# Designing a minibinder against an IrrE N-terminal-like domain

The target is an IrrE N-terminal-like domain-containing protein from a Deltaproteobacteria bacterium.

Target sequence: MQMRLKNRPRLKVTDQRYLLREFEITDHTFGLYTNSVEEETIFIITGIAEDRAWITLSHELTHFWQKQNCPNPQALVLVEGFAEWTVYKLAEHHGLERAMLSMRRNVAEPYHTGLHALLGLEQKLGVQGVVHLARTKAGLN

Starting binder sequence: SLDEISSKVFKVVRKVIKAAKSGDADELLDEAIELLAEFIELLAGDGPGSKEKLLEAFRRISR

Structure prediction before any mutation:
Amino acid sequence: MQMRLKNRPRLKVTDQRYLLREFEITDHTFGLYTNSVEEETIFIITGIAEDRAWITLSHELTHFWQKQNCPNPQALVLVEGFAEWTVYKLAEHHGLERAMLSMRRNVAEPYHTGLHALLGLEQKLGVQGVVHLARTKAGLN
Amino acid sequence: SLDEISSKVFKVVRKVIKAAKSGDADELLDEAIELLAEFIELLAGDGPGSKEKLLEAFRRISR
């Protein structure tokens, strides 16, 4: 059963120790999305530089667009890859070359595979084609 | 334009992060969600002719 009591998430800033106690995360976790009966929550870890935190926040916010516009269920690599790809495009349009490099070099899965797959597909389909794929396909196959 | 919307998204998301540290980011978060959605929709090319362009691209890769 899927229950949603609110139309928008809450945003909380917390420290990593709190998230480690309450959730199974690693020390590579910069943000966390949770969904409960009472609310959806995005956590951002205290002490992250603001130029890194905006990537994490934008990524998590993309999931709200995906919930309204994309198939459910959808392959995790596509869900997370599209959120990464969207932030990558945001960085590109704002001229943030160091952010783009950092994202391409992130080895965490499924973000790495998803981002690179969609960047590759962009070369064949264009930007519009990647968004259409995300709106219509259950996975990258 | 995509450049204008991307700049607005970037600015509001950074404001959300600053406001979240003080515990009051809800209205800014709504604005960020709306602007990010607009950015994605502009990437999709939801103007005249964009659907035709998209369909042509998919025909080229289809068998």
């Amino acid at each position: 059963m899927q229950m949603r009591l609110k139309n928008r998430p809450r945003l909380k800033v917390t420290d990593q120790r709190y998230l480690l106690r309450e959730f199974e995360i690693t020390d590579h976790t910069f943000g966390l999305y949770t969904n409960s009966v009472e609310e959806e929550t995005i956590f951002i870890i205290t002490g992250i530089a603001e130029d890194r935190a905006w990537i994490t926040l934008s990524h998590e916010l993309t999931h709200f667009w995906q919930k309204q516009n994309c198939p459910n269920p959808q392959a995790l690599v596509l869900v997370e890859g599209f959120a990464e790809w969207t932030v990558y495009k945001l960085a590109e349009h704002h001229g943030l070359e160091r952010a783009m490099l950092s994202m391409r070099r992130n080895v965490a899965e499924p973000y790495h595979t998803g981002l690179h797959a969609l960047l590759g597909l962009e070369q064949k389909l264009g930007v519009q084609g990647v968004v259409h794929l995300a709106r219509t396909k259950a996975g990258l196959n | 334009s995509l450049d204008e919307i991307s700049s607005k998204v970037f600015k509001v998301v950074r404001k959300v992060i600053k406001a979240a540290k003080s515990g009051d980011a809800d209205e800014l978060l709504d604005e960020a969600i709306e602007l990010l959605a607009e950015f994605i929709e502009l990437l999709a090319g939801d103007g005249p002719g964009s659907k035709e362009k998209l369909l042509e691209a998919f025909r080229r890769i289809s068998r």

All structures here are computed, and every effect on binding is a prediction that no experiment has tested.

## 1. What do V13Y+L43Q do to the starting design?

The pair scores below the starting design, which remains the current lead. In binder helix 1, V13 rests on target W54 and L57, whereas tyrosine lies against L57, S58 and L61. In helix 2, glutamine keeps leucine's neighbors, target W85, K89 and V127, but brings a polar amide into a largely greasy spot. Binder E41 also loses its salt bridge to target R135. Either added bulk or added polarity could be responsible.

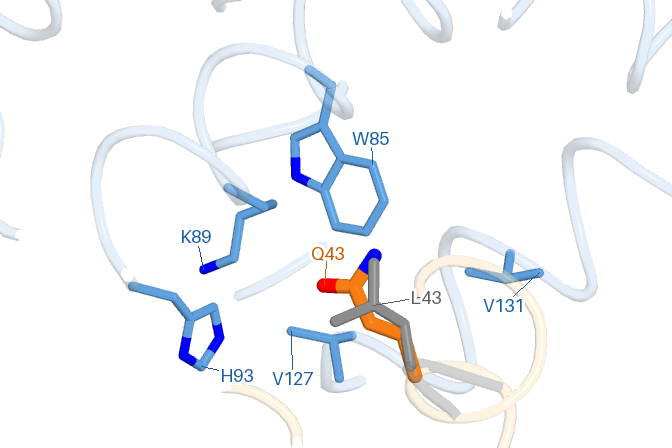
L43Q is shown near target W85, K89 and V127, with the old side chain gray, the new one orange and target residues blue. In every panel, a dashed line is a polar contact in that particular model; the text follows the consensus of the predictions, so the two can differ.

## 2. How does F10R fare?

It scores below the current lead. Binder F10, in helix 1, sits against target W54, H94 and L96. Arginine keeps those neighbors and adds a salt bridge to target D51. That ion pair probably does not repay the cost of placing a charge where a nonpolar side chain fitted.

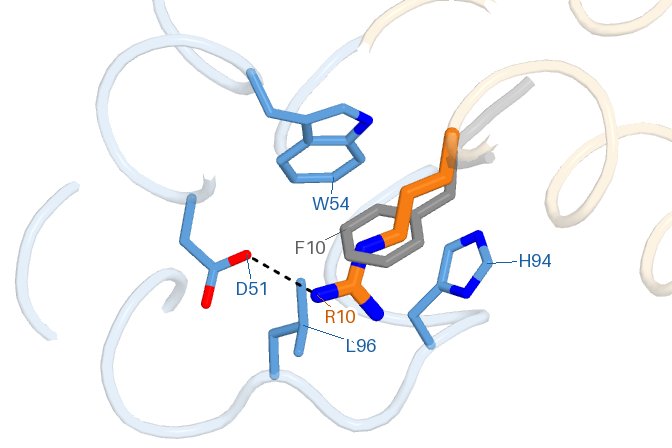
F10R is shown with target D51, W54, H94 and L96.

## 3. What follows from A32W?

The design scores far below the current lead. Binder A32, in helix 2, only grazes target L61. Tryptophan reaches target L57, S58 and L61, while binder V13 loses its contact with L57. The large ring may crowd the existing packing, so touching more of the target need not mean fitting it better.

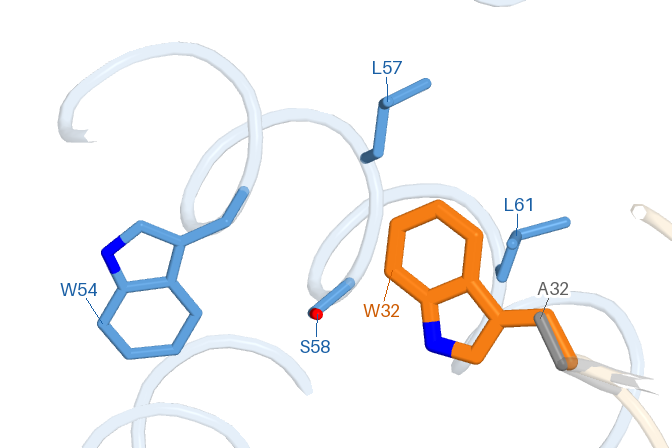
A32W is shown beside target W54, L57, S58 and L61.

## 4. Does R14H make a difference?

It scores about level with the current lead and is not kept. Binder R14, in helix 1, forms a salt bridge with target E50. Histidine hydrogen-bonds to E50 instead and also leans on target W54. The salt bridge therefore seems replaceable.

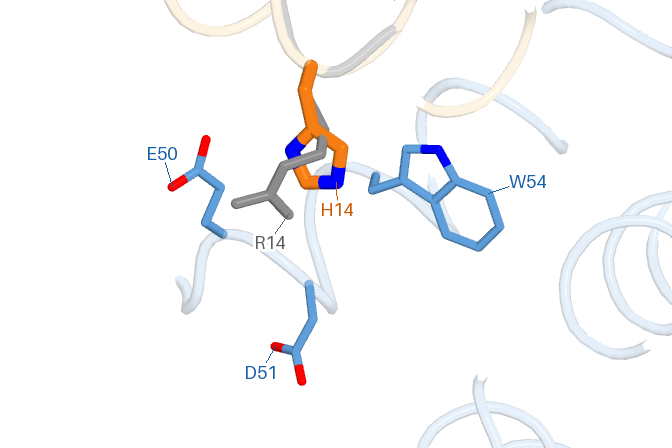
R14H is shown with target E50, D51 and W54.

## 5. What happens with F10R+E27R?

Together they score far below the current lead. Binder R10 again pairs with target D51, while position 27, in helix 2, has no lasting target contact as either glutamate or arginine. Binder E41 loses both its hydrogen bond to target W65 and its salt bridge to R135. The drop exceeds that of F10R alone, suggesting an indirect cost of the charge reversal, though position 27's contacts cannot explain it.

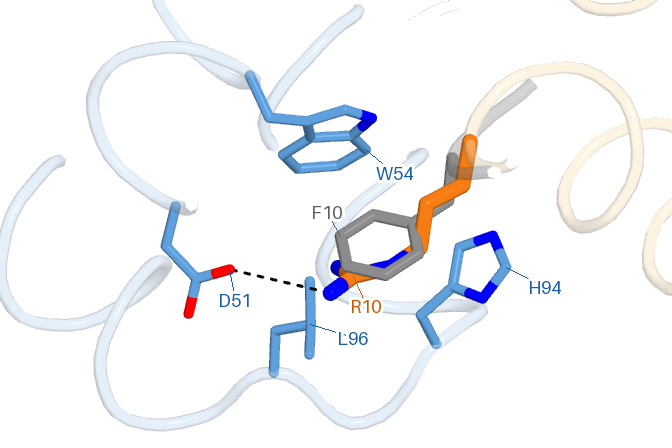
F10R is shown among target D51, W54, H94 and L96.

## 6. Where does F10R+K18R land?

This combination scores below the current lead. Binder K18, in helix 1, only brushes target E50, and arginine makes a salt bridge there. Binder R10 stays against target W54, H94 and L96, this time without pairing with D51. The new bridge evidently does not make up for the swap at position 10.

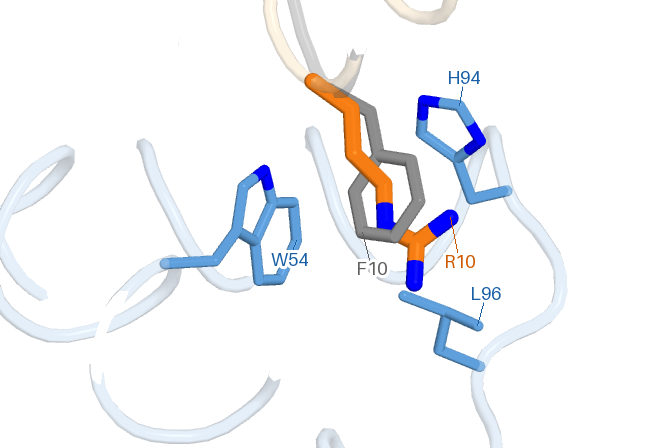
F10R is shown against target W54, H94 and L96.

## 7. How does F10M compare?

It scores roughly even with the current lead, which stays in place. Methionine keeps target W54 and H94 and exchanges L96 for L90. Binder S6 and S7 gain backbone hydrogen bonds with target H94, while binder R14 loses its bridge to E50. An aromatic ring appears optional here, since a long, flexible, nonpolar chain does about as well.

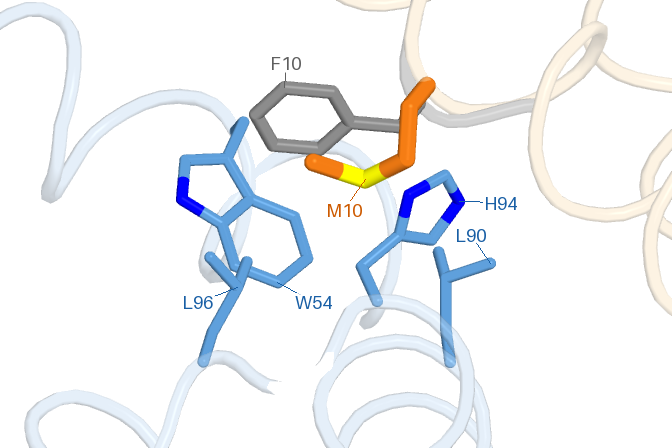
F10M is shown with target W54, L90, H94 and L96.

## 8. What is the effect of D3Q?

The swap scores about the same as the current lead and is set aside. Near the start of binder helix 1, D3 hydrogen-bonds to target H93, which glutamine scarcely reaches. That bond likely contributes little, as is common where water can substitute for a polar partner.

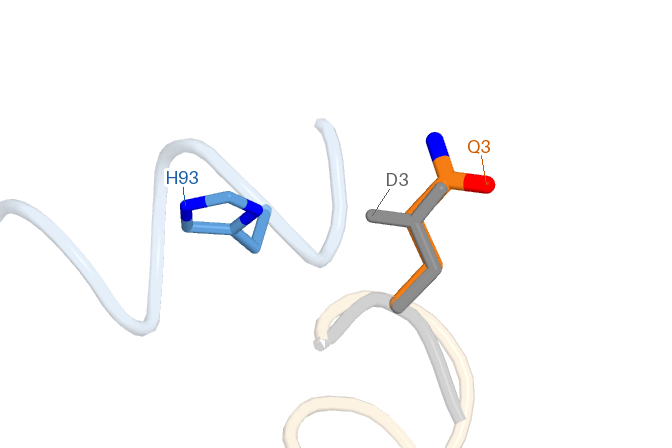
D3Q is shown next to target H93.

## 9. What do R14L+I33Y bring?

The pair scores above the current lead and takes its place. Binder L14 gives up the salt bridge and lightly touches target E50 and W54. In helix 2, I33 lay against target P9 and L61, whereas tyrosine settles on F64 and W65. Binder S6 gains a hydrogen bond to the backbone of target H93, and S7 gains one to H94, while E41 loses its bond to W65. Packing among aromatic rings is a plausible source of the gain, but neither swap is tested alone.

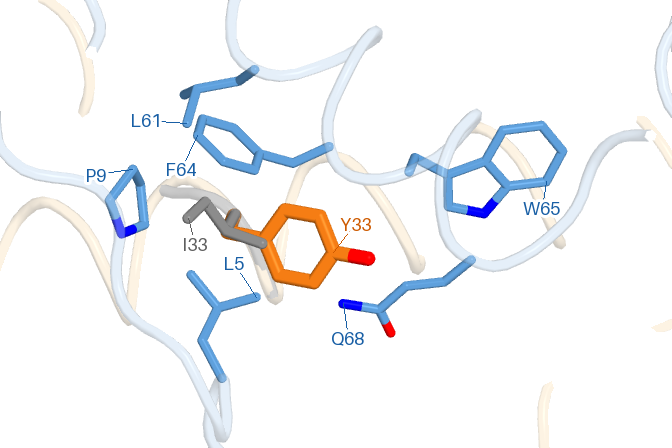
I33Y is shown with target L5, P9, L61, F64, W65 and Q68.

## 10. What does V9D change?

The variant scores far below the current lead, which now carries R14L+I33Y. In binder helix 1, both valine and aspartate sit on target L90. A carboxylate is costly to pull out of water, and leucine offers it no polar partner, which likely explains the drop. Binder D46, in a loop, also loses its salt bridge to target R135.

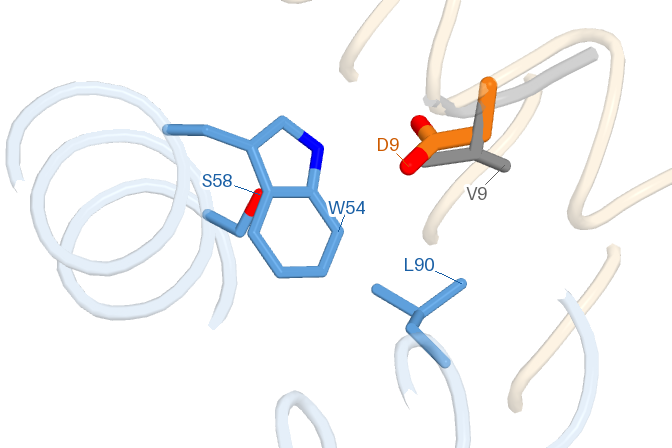
V9D is shown near target W54, S58 and L90.

## 11. How do V9M+V13H perform?

These swaps score far below the current lead. Binder M9 keeps valine's contact with target L90. Binder H13 retains target W54 and L57 and adds a hydrogen bond to S58. However, binder S6 loses its hold on target H93, and S7 its bond to H94. The larger side chains may displace helix 1, though their separate effects are unknown.

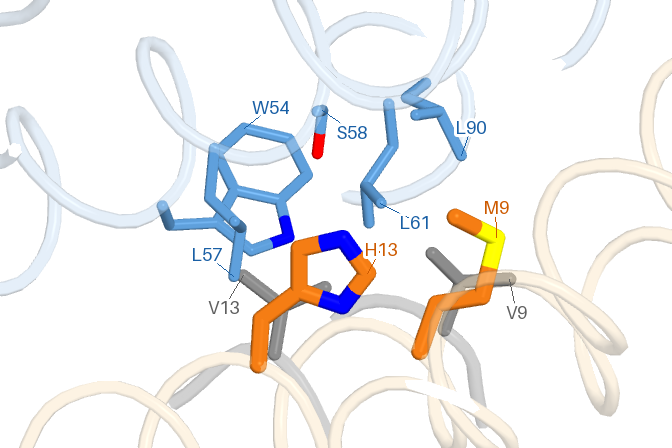
V13H and V9M are shown with target W54, L57, S58, L61 and L90.

## 12. What comes of V16I+I17W?

The result scores below the current lead. Both positions lie in binder helix 1. V16 rests on target L57, but isoleucine only skims L11 and L57. Replacing I17 with tryptophan keeps target A53 and trades W54 for I44 and I48. Loosening the packing on W54 and L57 may cost more than the new contacts return.

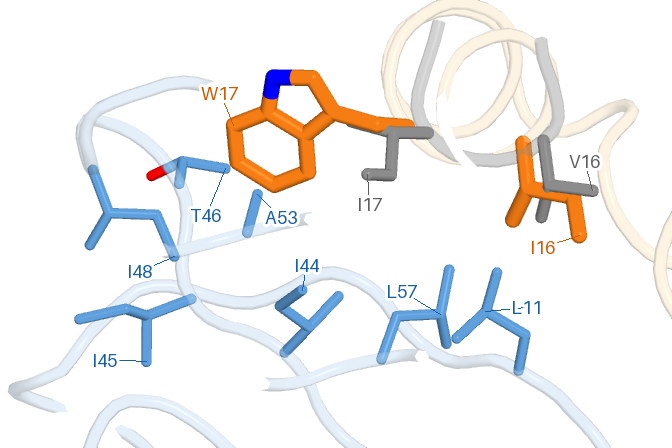
I17W and V16I are shown near target L11, I44, I48, A53 and L57.

## 13. How does S6A turn out?

S6A scores above the current lead and is carried forward alongside R14L+I33Y. In binder helix 1, serine touches target H93 and hydrogen-bonds to its backbone. Alanine gives up that bond but nestles against both L90 and H93, and binder Y33 picks up target R4. A methyl group probably suits this partly nonpolar spot better than a hydroxyl, and alanine also favors helices.

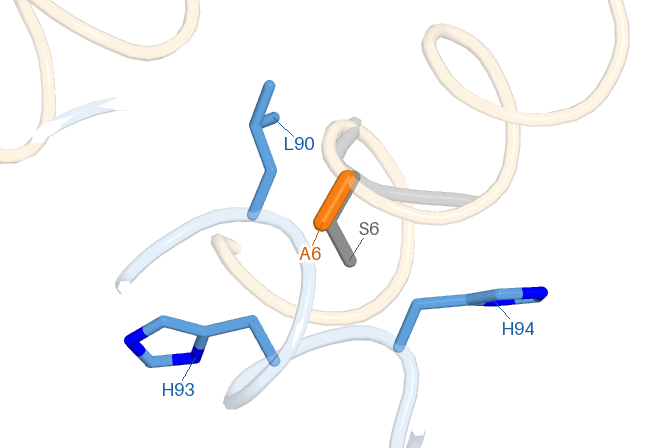
S6A is shown beside target L90, H93 and H94.

## 14. What is the result of F10L+A25M?

The combination scores far below the current lead. Binder L10 keeps target W54 and H94 but no longer reaches L96. In helix 2, A25 hardly meets target L11, whereas methionine presses on it and binder A20 loses that contact. Losing L96 is unlikely to be the whole explanation, since F10M tolerated it. Leucine's branched shape or crowding by M25 could be the cause.

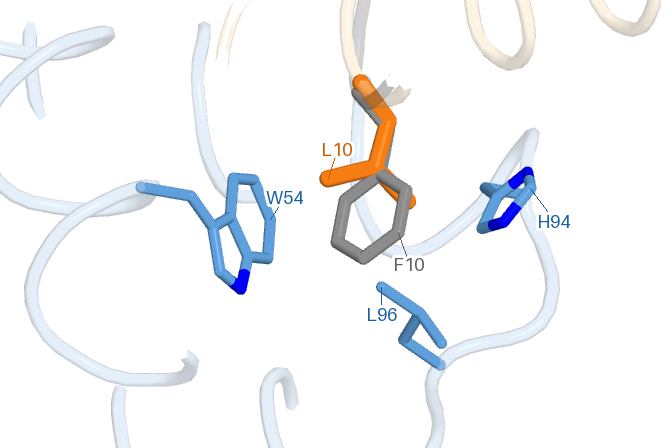
F10L is shown with target W54, H94 and L96.

## 15. Where do A32V+E41L leave the design?

They score below the current lead. Both are in binder helix 2, where valine sits more fully on target L61 than alanine does. Binder E41 by now only grazes target W65, and leucine contacts M3 instead. Elsewhere, binder I17 loses target L57, and F58, in helix 3, loses L125. Extra bulk at position 32 may again disturb the fit, but E41L could equally contribute.

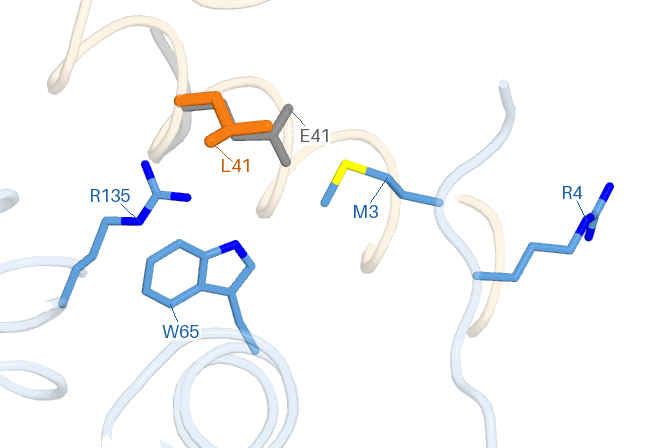
E41L is shown near target M3, R4, W65 and R135.

## 16. What happens with A32S+I40A?

The pair scores far below the current lead, and no reliable bound arrangement is predicted, so the new contacts are unknown. In the lead's helix 2, A32 lies near target L61 and I40 rests on W65 and T86. Trimming I40 would remove nonpolar packing, while serine would put a hydroxyl beside a leucine. Either might undermine the complex.

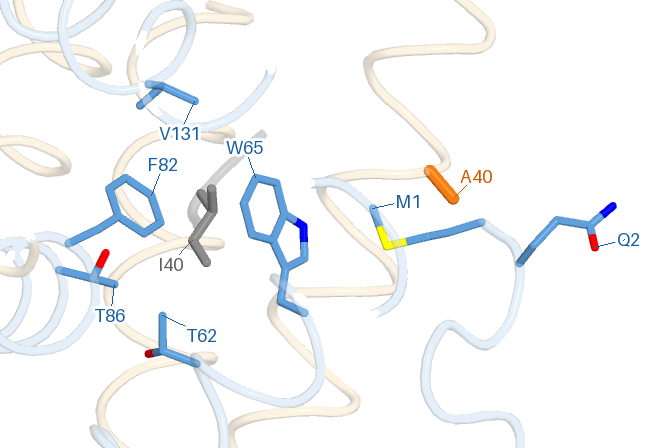
I40A is shown with the variant laid onto the earlier design's pose, near target T62, W65, F82, T86 and V131.

## What the predictions favor against this target

The best design overall carries S6A+R14L+I33Y. It scores above the starting design, and its interface is predicted with confidence.

Final binder sequence: SLDEIASKVFKVVLKVIKAAKSGDADELLDEAYELLAEFIELLAGDGPGSKEKLLEAFRRISR

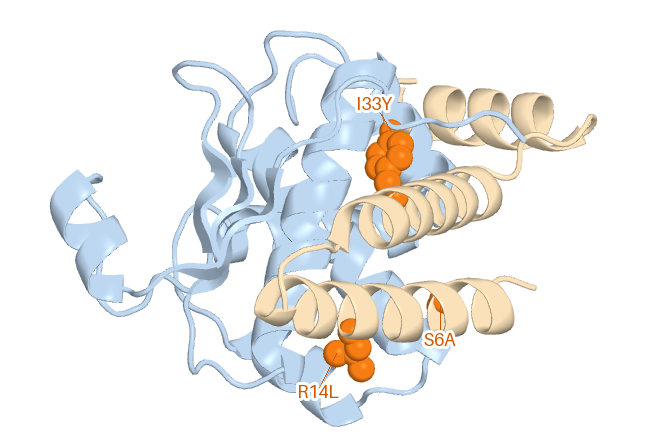
The final complex shows the target in pale blue and the binder in pale orange, with side chains that differ from the start as orange spheres.

The predictions favor closely fitted nonpolar side chains along binder helix 1. A6 and V9 meet target L90, while V13, V16 and I17 cover the patch around target W54 and L57. At binder position 10, phenylalanine and methionine do about equally well against target W54 and H94.

In binder helix 2, the favored design puts an aromatic Y33 on target F64 and W65, a swap that arrives together with L14. It retains binder L29 and L36 on target L61, F39 on L90 and H93, I40 on W65 and T86, and L43 on W85 and V127. In helix 3, binder L54, F58 and I61 cover the target stretch from K124 to L133. These helix 3 positions are never varied, nor are the binder's salt-bridging D30 and D46, so their importance is inferred from contacts alone.

The models argue against aspartate at binder position 9 and arginine at 10, and for keeping alanine at 32. With less certainty, because the swaps come in pairs, they discourage rings at 13 and 17, a polar residue at 43 and trimming I40. The polar contacts of binder D3 and R14 appear dispensable, and new hydrogen bonds or salt bridges do not by themselves improve predicted binding.